Engineer: The target is a zinc-binding Pro-Ala-Ala-Arg (PAAR) domain-containing protein from Enterobacterales.

Target sequence: MRCLITQGCPTSTGGKVLQGMVSVSIKGLPVTVLGMQASCAACKGVGAIVASGPRFVSIKGTLVALEGDIVSCACPRGSNVVLPQIVTVQAL

Starting minibinder: SPNAFELRPIKLPAGANILLMINKKRAVAHLALPKGLSKKDKKKIKKKARKDLKKIFKEFGLSAKKMIKLVEKAVDAGKENARLEVQ

Analyst: All structures and binding outcomes here are predictions, with no measurements behind them.

Engineer: Binder His30 hydrogen-bonds to the backbone of target Thr88 and rests against Val89. Does isoleucine in place of His30 make the binder stick better?

Analyst: No, predicted binding is much worse. The binder sits differently, with Ile30 against target Val57. Isoleucine's side chain cannot make the hydrogen bond, which may contribute.

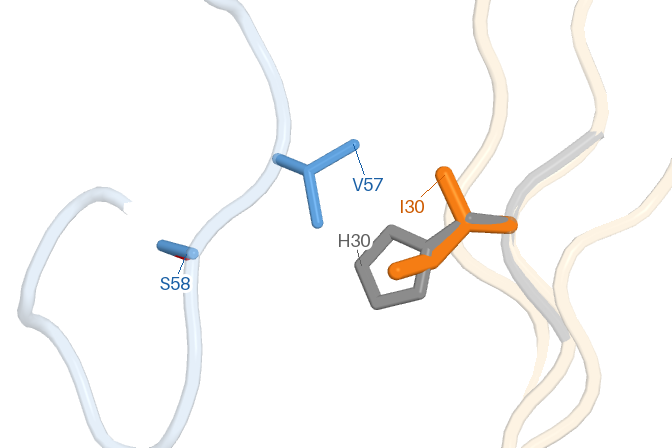
Isoleucine (orange) in place of binder His30 (gray), overlaid near target Val57 and Ser58 (blue). Throughout, dashed lines are the polar contacts of just the one model drawn; some don't hold up in repeat predictions, and the text doesn't count them.

Engineer: Binder Phe5 makes backbone hydrogen bonds with target Phe56 and Ser58 and touches Val57 and Leu92. Binder Glu6 grazes target Ser58 and Lys60, while binder Leu19 meets target Ser25 and Ile26. Assess whether valine in place of both Phe5 and Leu19, with proline in place of Glu6, damages binding.

Analyst: It does; predicted binding suffers badly, and no reliable complex emerges. Proline may distort the strand that pairs with the target, and the valines cover less surface, but these effects cannot be separated.

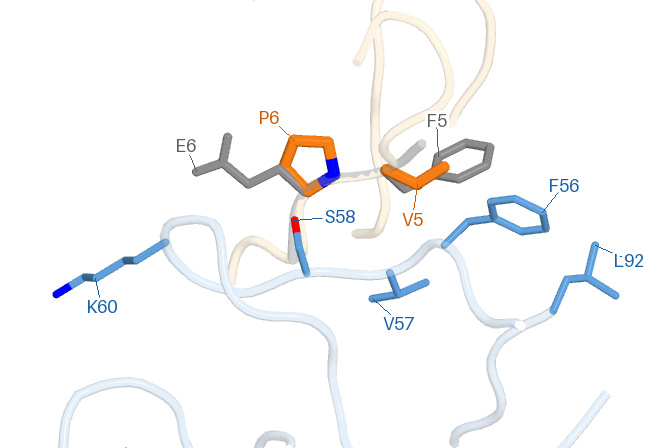
Valine and proline in place of binder Phe5 and Glu6, with target Phe56, Ser58 and Leu92.

Engineer: Binder Met21 nestles among target Leu4, Val57, Ala91 and Leu92. Should alanine in place of Met21 be avoided?

Analyst: Yes, modelled binding drops sharply, and the binder's placement becomes uncertain. A lone methyl group probably leaves too much of that space empty.

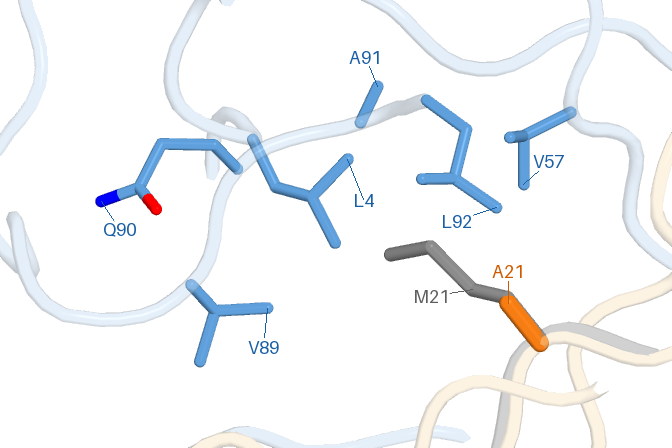
Alanine in place of binder Met21, overlaid near target Leu4, Val57, Ala91 and Leu92.

Engineer: Back to binder His30, beside target Thr88 and Val89. Is the mutant with glutamine in place of His30 a downgrade from the parent sequence?

Analyst: Yes, a large predicted downgrade. Yet glutamine keeps both contacts, and binder Arg83 gains a hydrogen bond to the backbone of target Gln90. The contacts don't explain this loss.

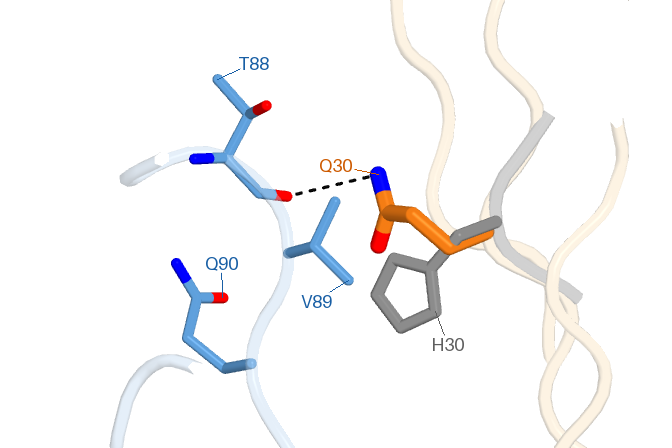
Glutamine in place of binder His30, with target Thr88, Val89 and Gln90.

Engineer: Binder Leu7 lies against target Val24 and Ile59 and pairs backbone to backbone with Ser58. Is binding impaired by phenylalanine in place of Leu7?

Analyst: Yes, severely in the prediction, which finds no dependable fit. The rigid ring may be too bulky to sit there while the backbones stay paired.

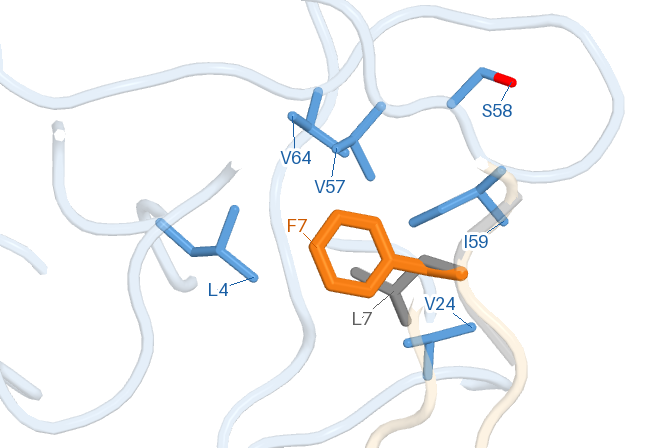
Phenylalanine in place of binder Leu7, overlaid near target Val24, Ser58 and Ile59.

Engineer: Binder Pro9 touches target Val24. In your view, does valine in place of Pro9 improve the grip?

Analyst: No, expected binding is far weaker, with no clear docking position. Valine is also nonpolar, so proline's shape or its restraint on the backbone may be what matters.

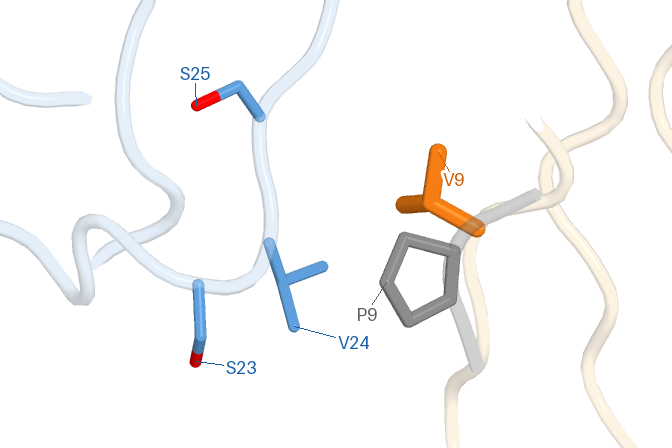
Valine in place of binder Pro9, with target Ser23, Val24 and Ser25.

Engineer: At that same contact with target Val24, assess whether leucine in place of Pro9 damages binding.

Analyst: It does; computed binding suffers. The binder adopts another arrangement, with Leu9 against target Met1. This again suggests that a greasy side chain alone cannot stand in for the proline ring.

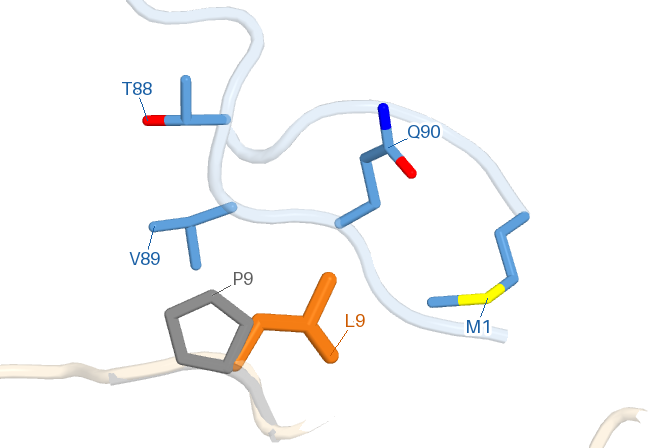
Leucine in place of binder Pro9, overlaid near target Met1, Thr88 and Val89.

Engineer: Binder Arg83 leans on target Met1. Should methionine in place of Arg83 be avoided?

Analyst: Yes, predicted binding drops. Binder Met83 makes no lasting contact with the target, so arginine's reach or its charged tip may be useful here.

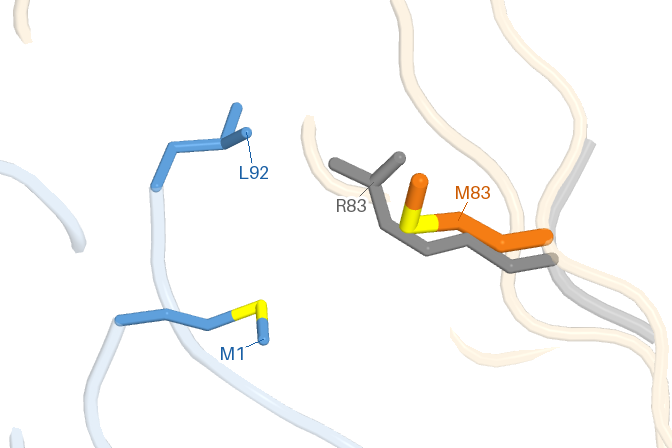
Methionine in place of binder Arg83, with target Met1 and Leu92.

Engineer: Together, binder Phe5, Leu7 and Pro9 cover target Val24, Val57, Ile59 and Leu92 and supply the backbone pairing. Is binding impaired by glutamate in place of Phe5 with serine in place of both Leu7 and Pro9?

Analyst: Yes, modelled binding is heavily impaired, and no convincing complex forms. Charged or small polar side chains probably make poor partners for this hydrophobic patch, though no single swap can be blamed.

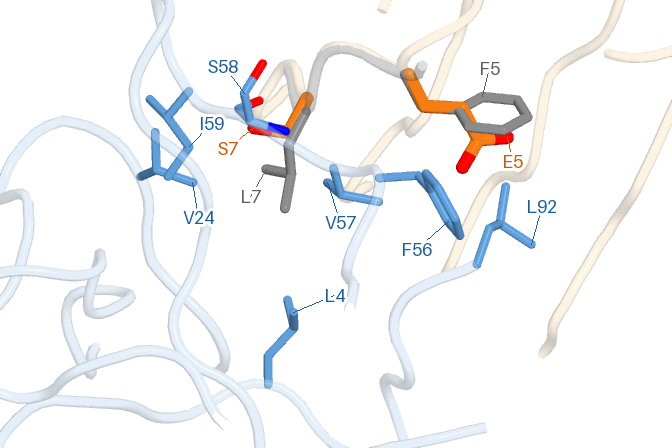
Serine and glutamate in place of binder Leu7 and Phe5, overlaid near target Val24, Val57 and Ile59.

Engineer: Binder Asn81 touches target Thr88. Should aspartate in place of Asn81 be considered a downgrade?

Analyst: No, a predicted upgrade, and this mutant becomes the parent sequence. Binder Asp81 still touches target Thr88 and adds a salt bridge to Lys27. Binder Asn17 also gains contact with target Ile26 and hydrogen bonds to the backbone of Ser25 and Lys27. Adding negative charge with little change in size probably helps secure that target loop.

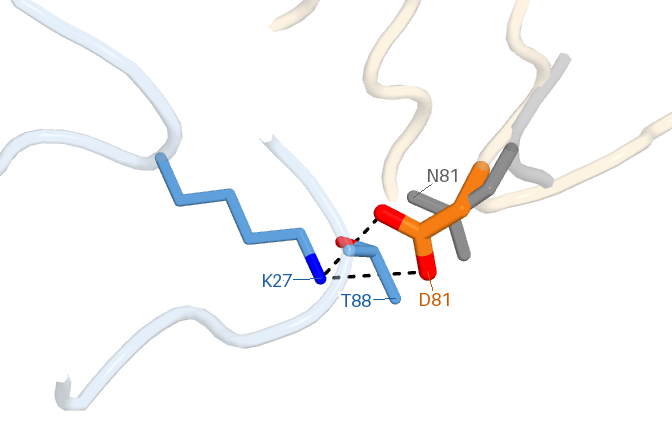
Aspartate in place of binder Asn81, with target Lys27 and Thr88.

Engineer: Binder Asp81 now meets target Lys27 and Thr88, binder Leu19 meets target Ser25 and Ile26, and binder Arg83 meets target Met1. Does glutamate in place of both Leu19 and Asp81, with alanine in place of Arg83, strengthen binding?

Analyst: No, predicted binding is much worse, with no trustworthy placement. Burying a charge beside target Ile26 is a plausible cause, but the longer acid at binder position 81 or the missing arginine could also matter.

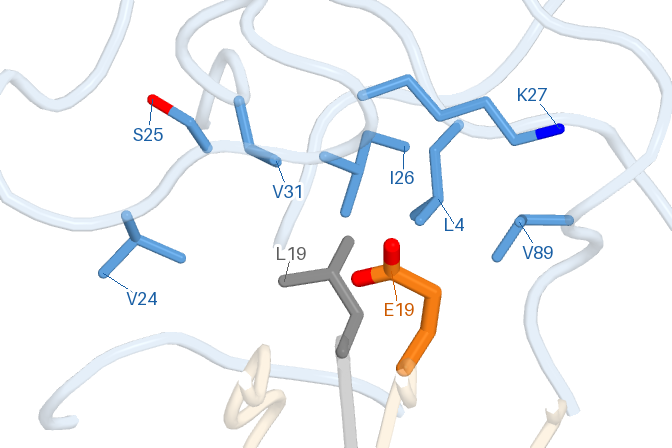
Glutamate in place of binder Leu19, with target Ser25, Ile26 and Lys27.

Engineer: Binder Asn3 brushes target Phe56. Binder Phe5 pairs with target Phe56 and Ser58 and touches Leu92, while binder Leu19 meets target Ser25 and Ile26. Assess whether isoleucine in place of Asn3, tryptophan in place of Phe5 and phenylalanine in place of Leu19 together damage binding.

Analyst: They do; expected binding suffers greatly. Binder Ile3 remains peripheral, the tryptophan adds contact with target Phe56 and Val57, and the new phenylalanine reaches target Val89. However, binder Leu7 loses target Val24, and binder Asn17 loses target Ser25 and Ile26. The larger rings may push their neighbours off the target.

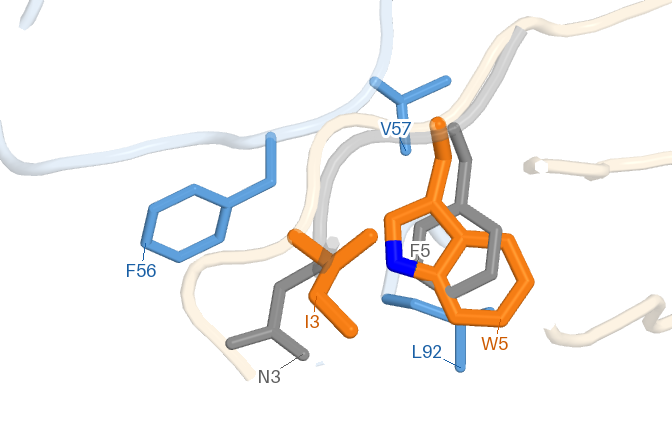
Tryptophan and isoleucine in place of binder Phe5 and Asn3, with target Phe56, Val57 and Leu92.

Engineer: Binder Met21 still sits among target Leu4, Val57, Ala91 and Leu92. Should glutamine in place of Met21 be avoided?

Analyst: No, it boosts predicted binding and joins the parent sequence. Glutamine stays against target Ala91 and Leu92 and hydrogen-bonds to the backbone of Gln90 and Leu92. Binder Leu7 and Arg26 gain contact with target Leu4 and Leu92 respectively, while binder Ala32 and Arg83 lose target Ile26 and Met1. Glutamine probably preserves methionine's reach while satisfying polar backbone groups.

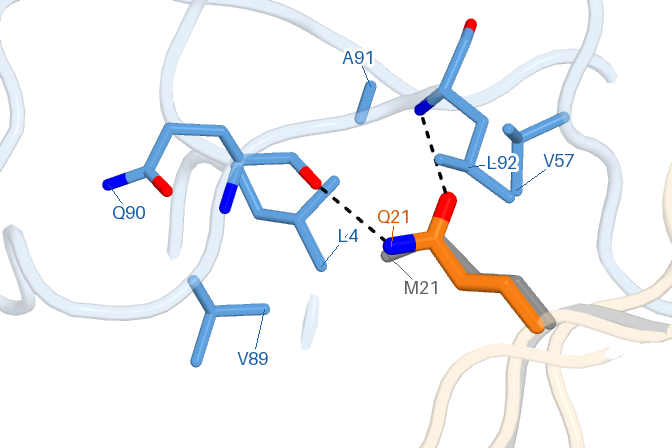
Glutamine in place of binder Met21, with target Gln90, Ala91 and Leu92.

Engineer: Binder Asn3 skims target Phe56, while binder Leu19 and His30 touch target Ile26 and Val89 respectively. Is a mutant with phenylalanine in place of Asn3, tyrosine in place of Leu19 and isoleucine in place of His30 a downgrade?

Analyst: Yes, a steep one in the prediction. Binder Phe3 and Ile30 keep the old contacts, binder Phe5 settles against target Phe56, and the tyrosine adds target Val89 and Lys27, hydrogen-bonding to the latter's backbone. But binder Leu7 loses target Val57, and binder Asn17 again loses target Ser25 and Ile26. That repetition suggests crowding by a ring at binder position 19, although no mutant isolates it.

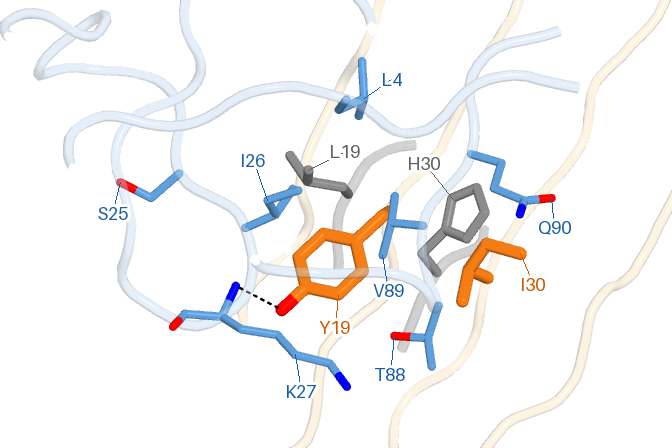
Tyrosine and isoleucine in place of binder Leu19 and His30, with target Ile26, Lys27 and Val89.

Engineer: Binder Gln21 holds target Gln90 through Leu92, and binder Val28 and Ala32 touch target Leu92 and Lys27 respectively. Is binding impaired by leucine in place of both Gln21 and Val28, with threonine in place of Ala32?

Analyst: Yes, computed binding is greatly impaired, with no well-defined complex. Leucine cannot supply glutamine's hydrogen bonds, and the other swaps add bulk; either effect could be responsible.

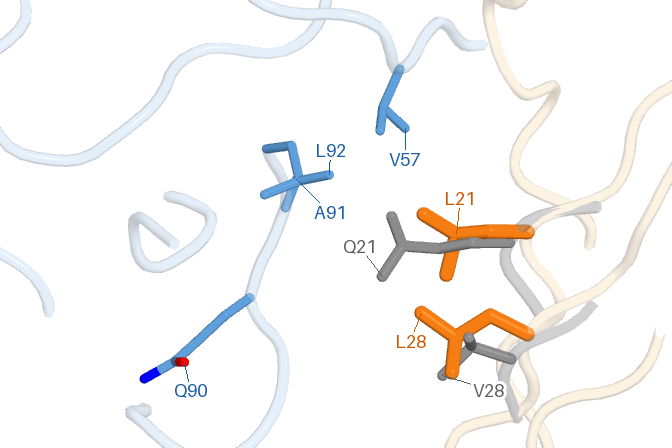
Leucine in place of binder Gln21 and Val28, with target Gln90, Ala91 and Leu92.

Engineer: Binder Asn17 bonds to the backbone of target Ser25 and Lys27 and touches Ile26. Binder Lys25 has no consistent target partner, and binder His30 touches target Val89. Does glutamate in place of Asn17, with asparagine in place of both Lys25 and His30, make the binder stick better?

Analyst: Yes, predicted binding improves, and all three swaps enter the parent sequence. Binder Glu17 keeps only the bond to target Lys27's backbone, binder Asn30 keeps target Val89, and binder Asn25 stays unengaged. Binder Arg83 regains target Met1 and bonds to the backbone of Gln90, while binder Arg26 and Ala32 release target Leu92 and Lys27. The repositioned Arg83 may help, but no one swap earns the credit.

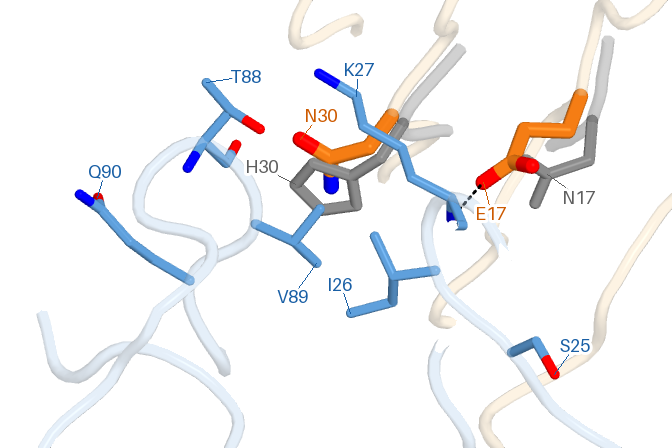
Glutamate and asparagine in place of binder Asn17 and His30, with target Lys27, Val89 and Gln90.

Engineer: Binder Ala4 grazes target Phe56, binder Gln21 holds target Gln90 through Leu92, and binder Leu84 lacks a regular target contact. Assess whether leucine in place of Ala4, lysine in place of Gln21 and isoleucine in place of Leu84 damage binding.

Analyst: They do; modelled binding suffers severely, and the binder cannot be placed reliably. Lysine may bury a charge where the amide fits, though the other swaps could contribute.

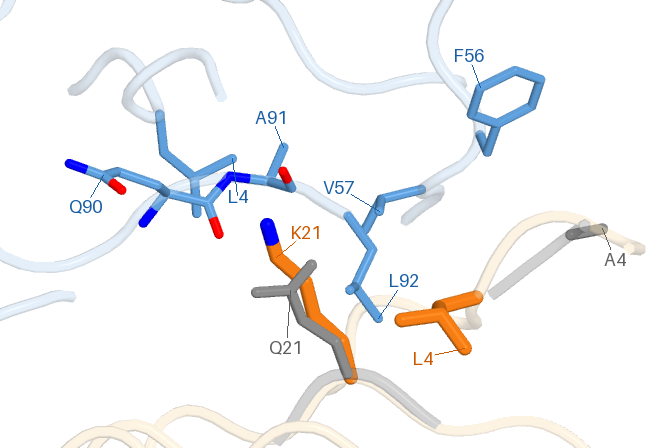
Lysine and leucine in place of binder Gln21 and Ala4, overlaid near target Phe56, Gln90 and Leu92.

Engineer: Which design is best overall?

Analyst: The one carrying Glu17, Gln21, Asn25, Asn30 and Asp81, which is predicted to bind far better than the start: SPNAFELRPIKLPAGAEILLQINKNRAVANLALPKGLSKKDKKKIKKKARKDLKKIFKEFGLSAKKMIKLVEKAVDAGKEDARLEVQ

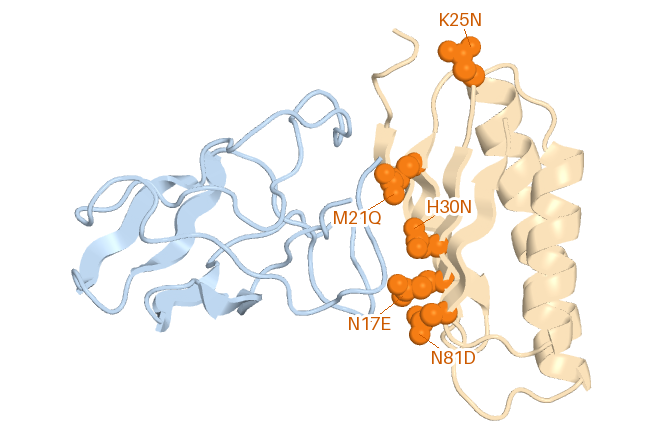
The final complex, with the target pale blue, the binder pale orange and the changed side chains as orange spheres.

Engineer: What does this target want from a binder?

Analyst: The predictions favor backbone pairing with target Phe56 and Ser58, supported by closely fitted nonpolar side chains: binder Phe5, Leu7, Pro9, Leu19 and Val28. They also favor polar partners: binder Gln21 and Arg83 for the backbone at the target's C-terminal end, binder Asp81 for the charge of target Lys27, and binder Glu17 for that lysine's backbone. Beside target Val89, binder Asn30 is favored, though like Glu17 only as part of a combination.

They disfavor alanine at binder position 21, phenylalanine at 7, valine or leucine at 9, isoleucine or glutamine at 30, and methionine at 83. Less certainly, the combined swaps argue against making the nonpolar positions polar or adding aromatic bulk at 5 and 19.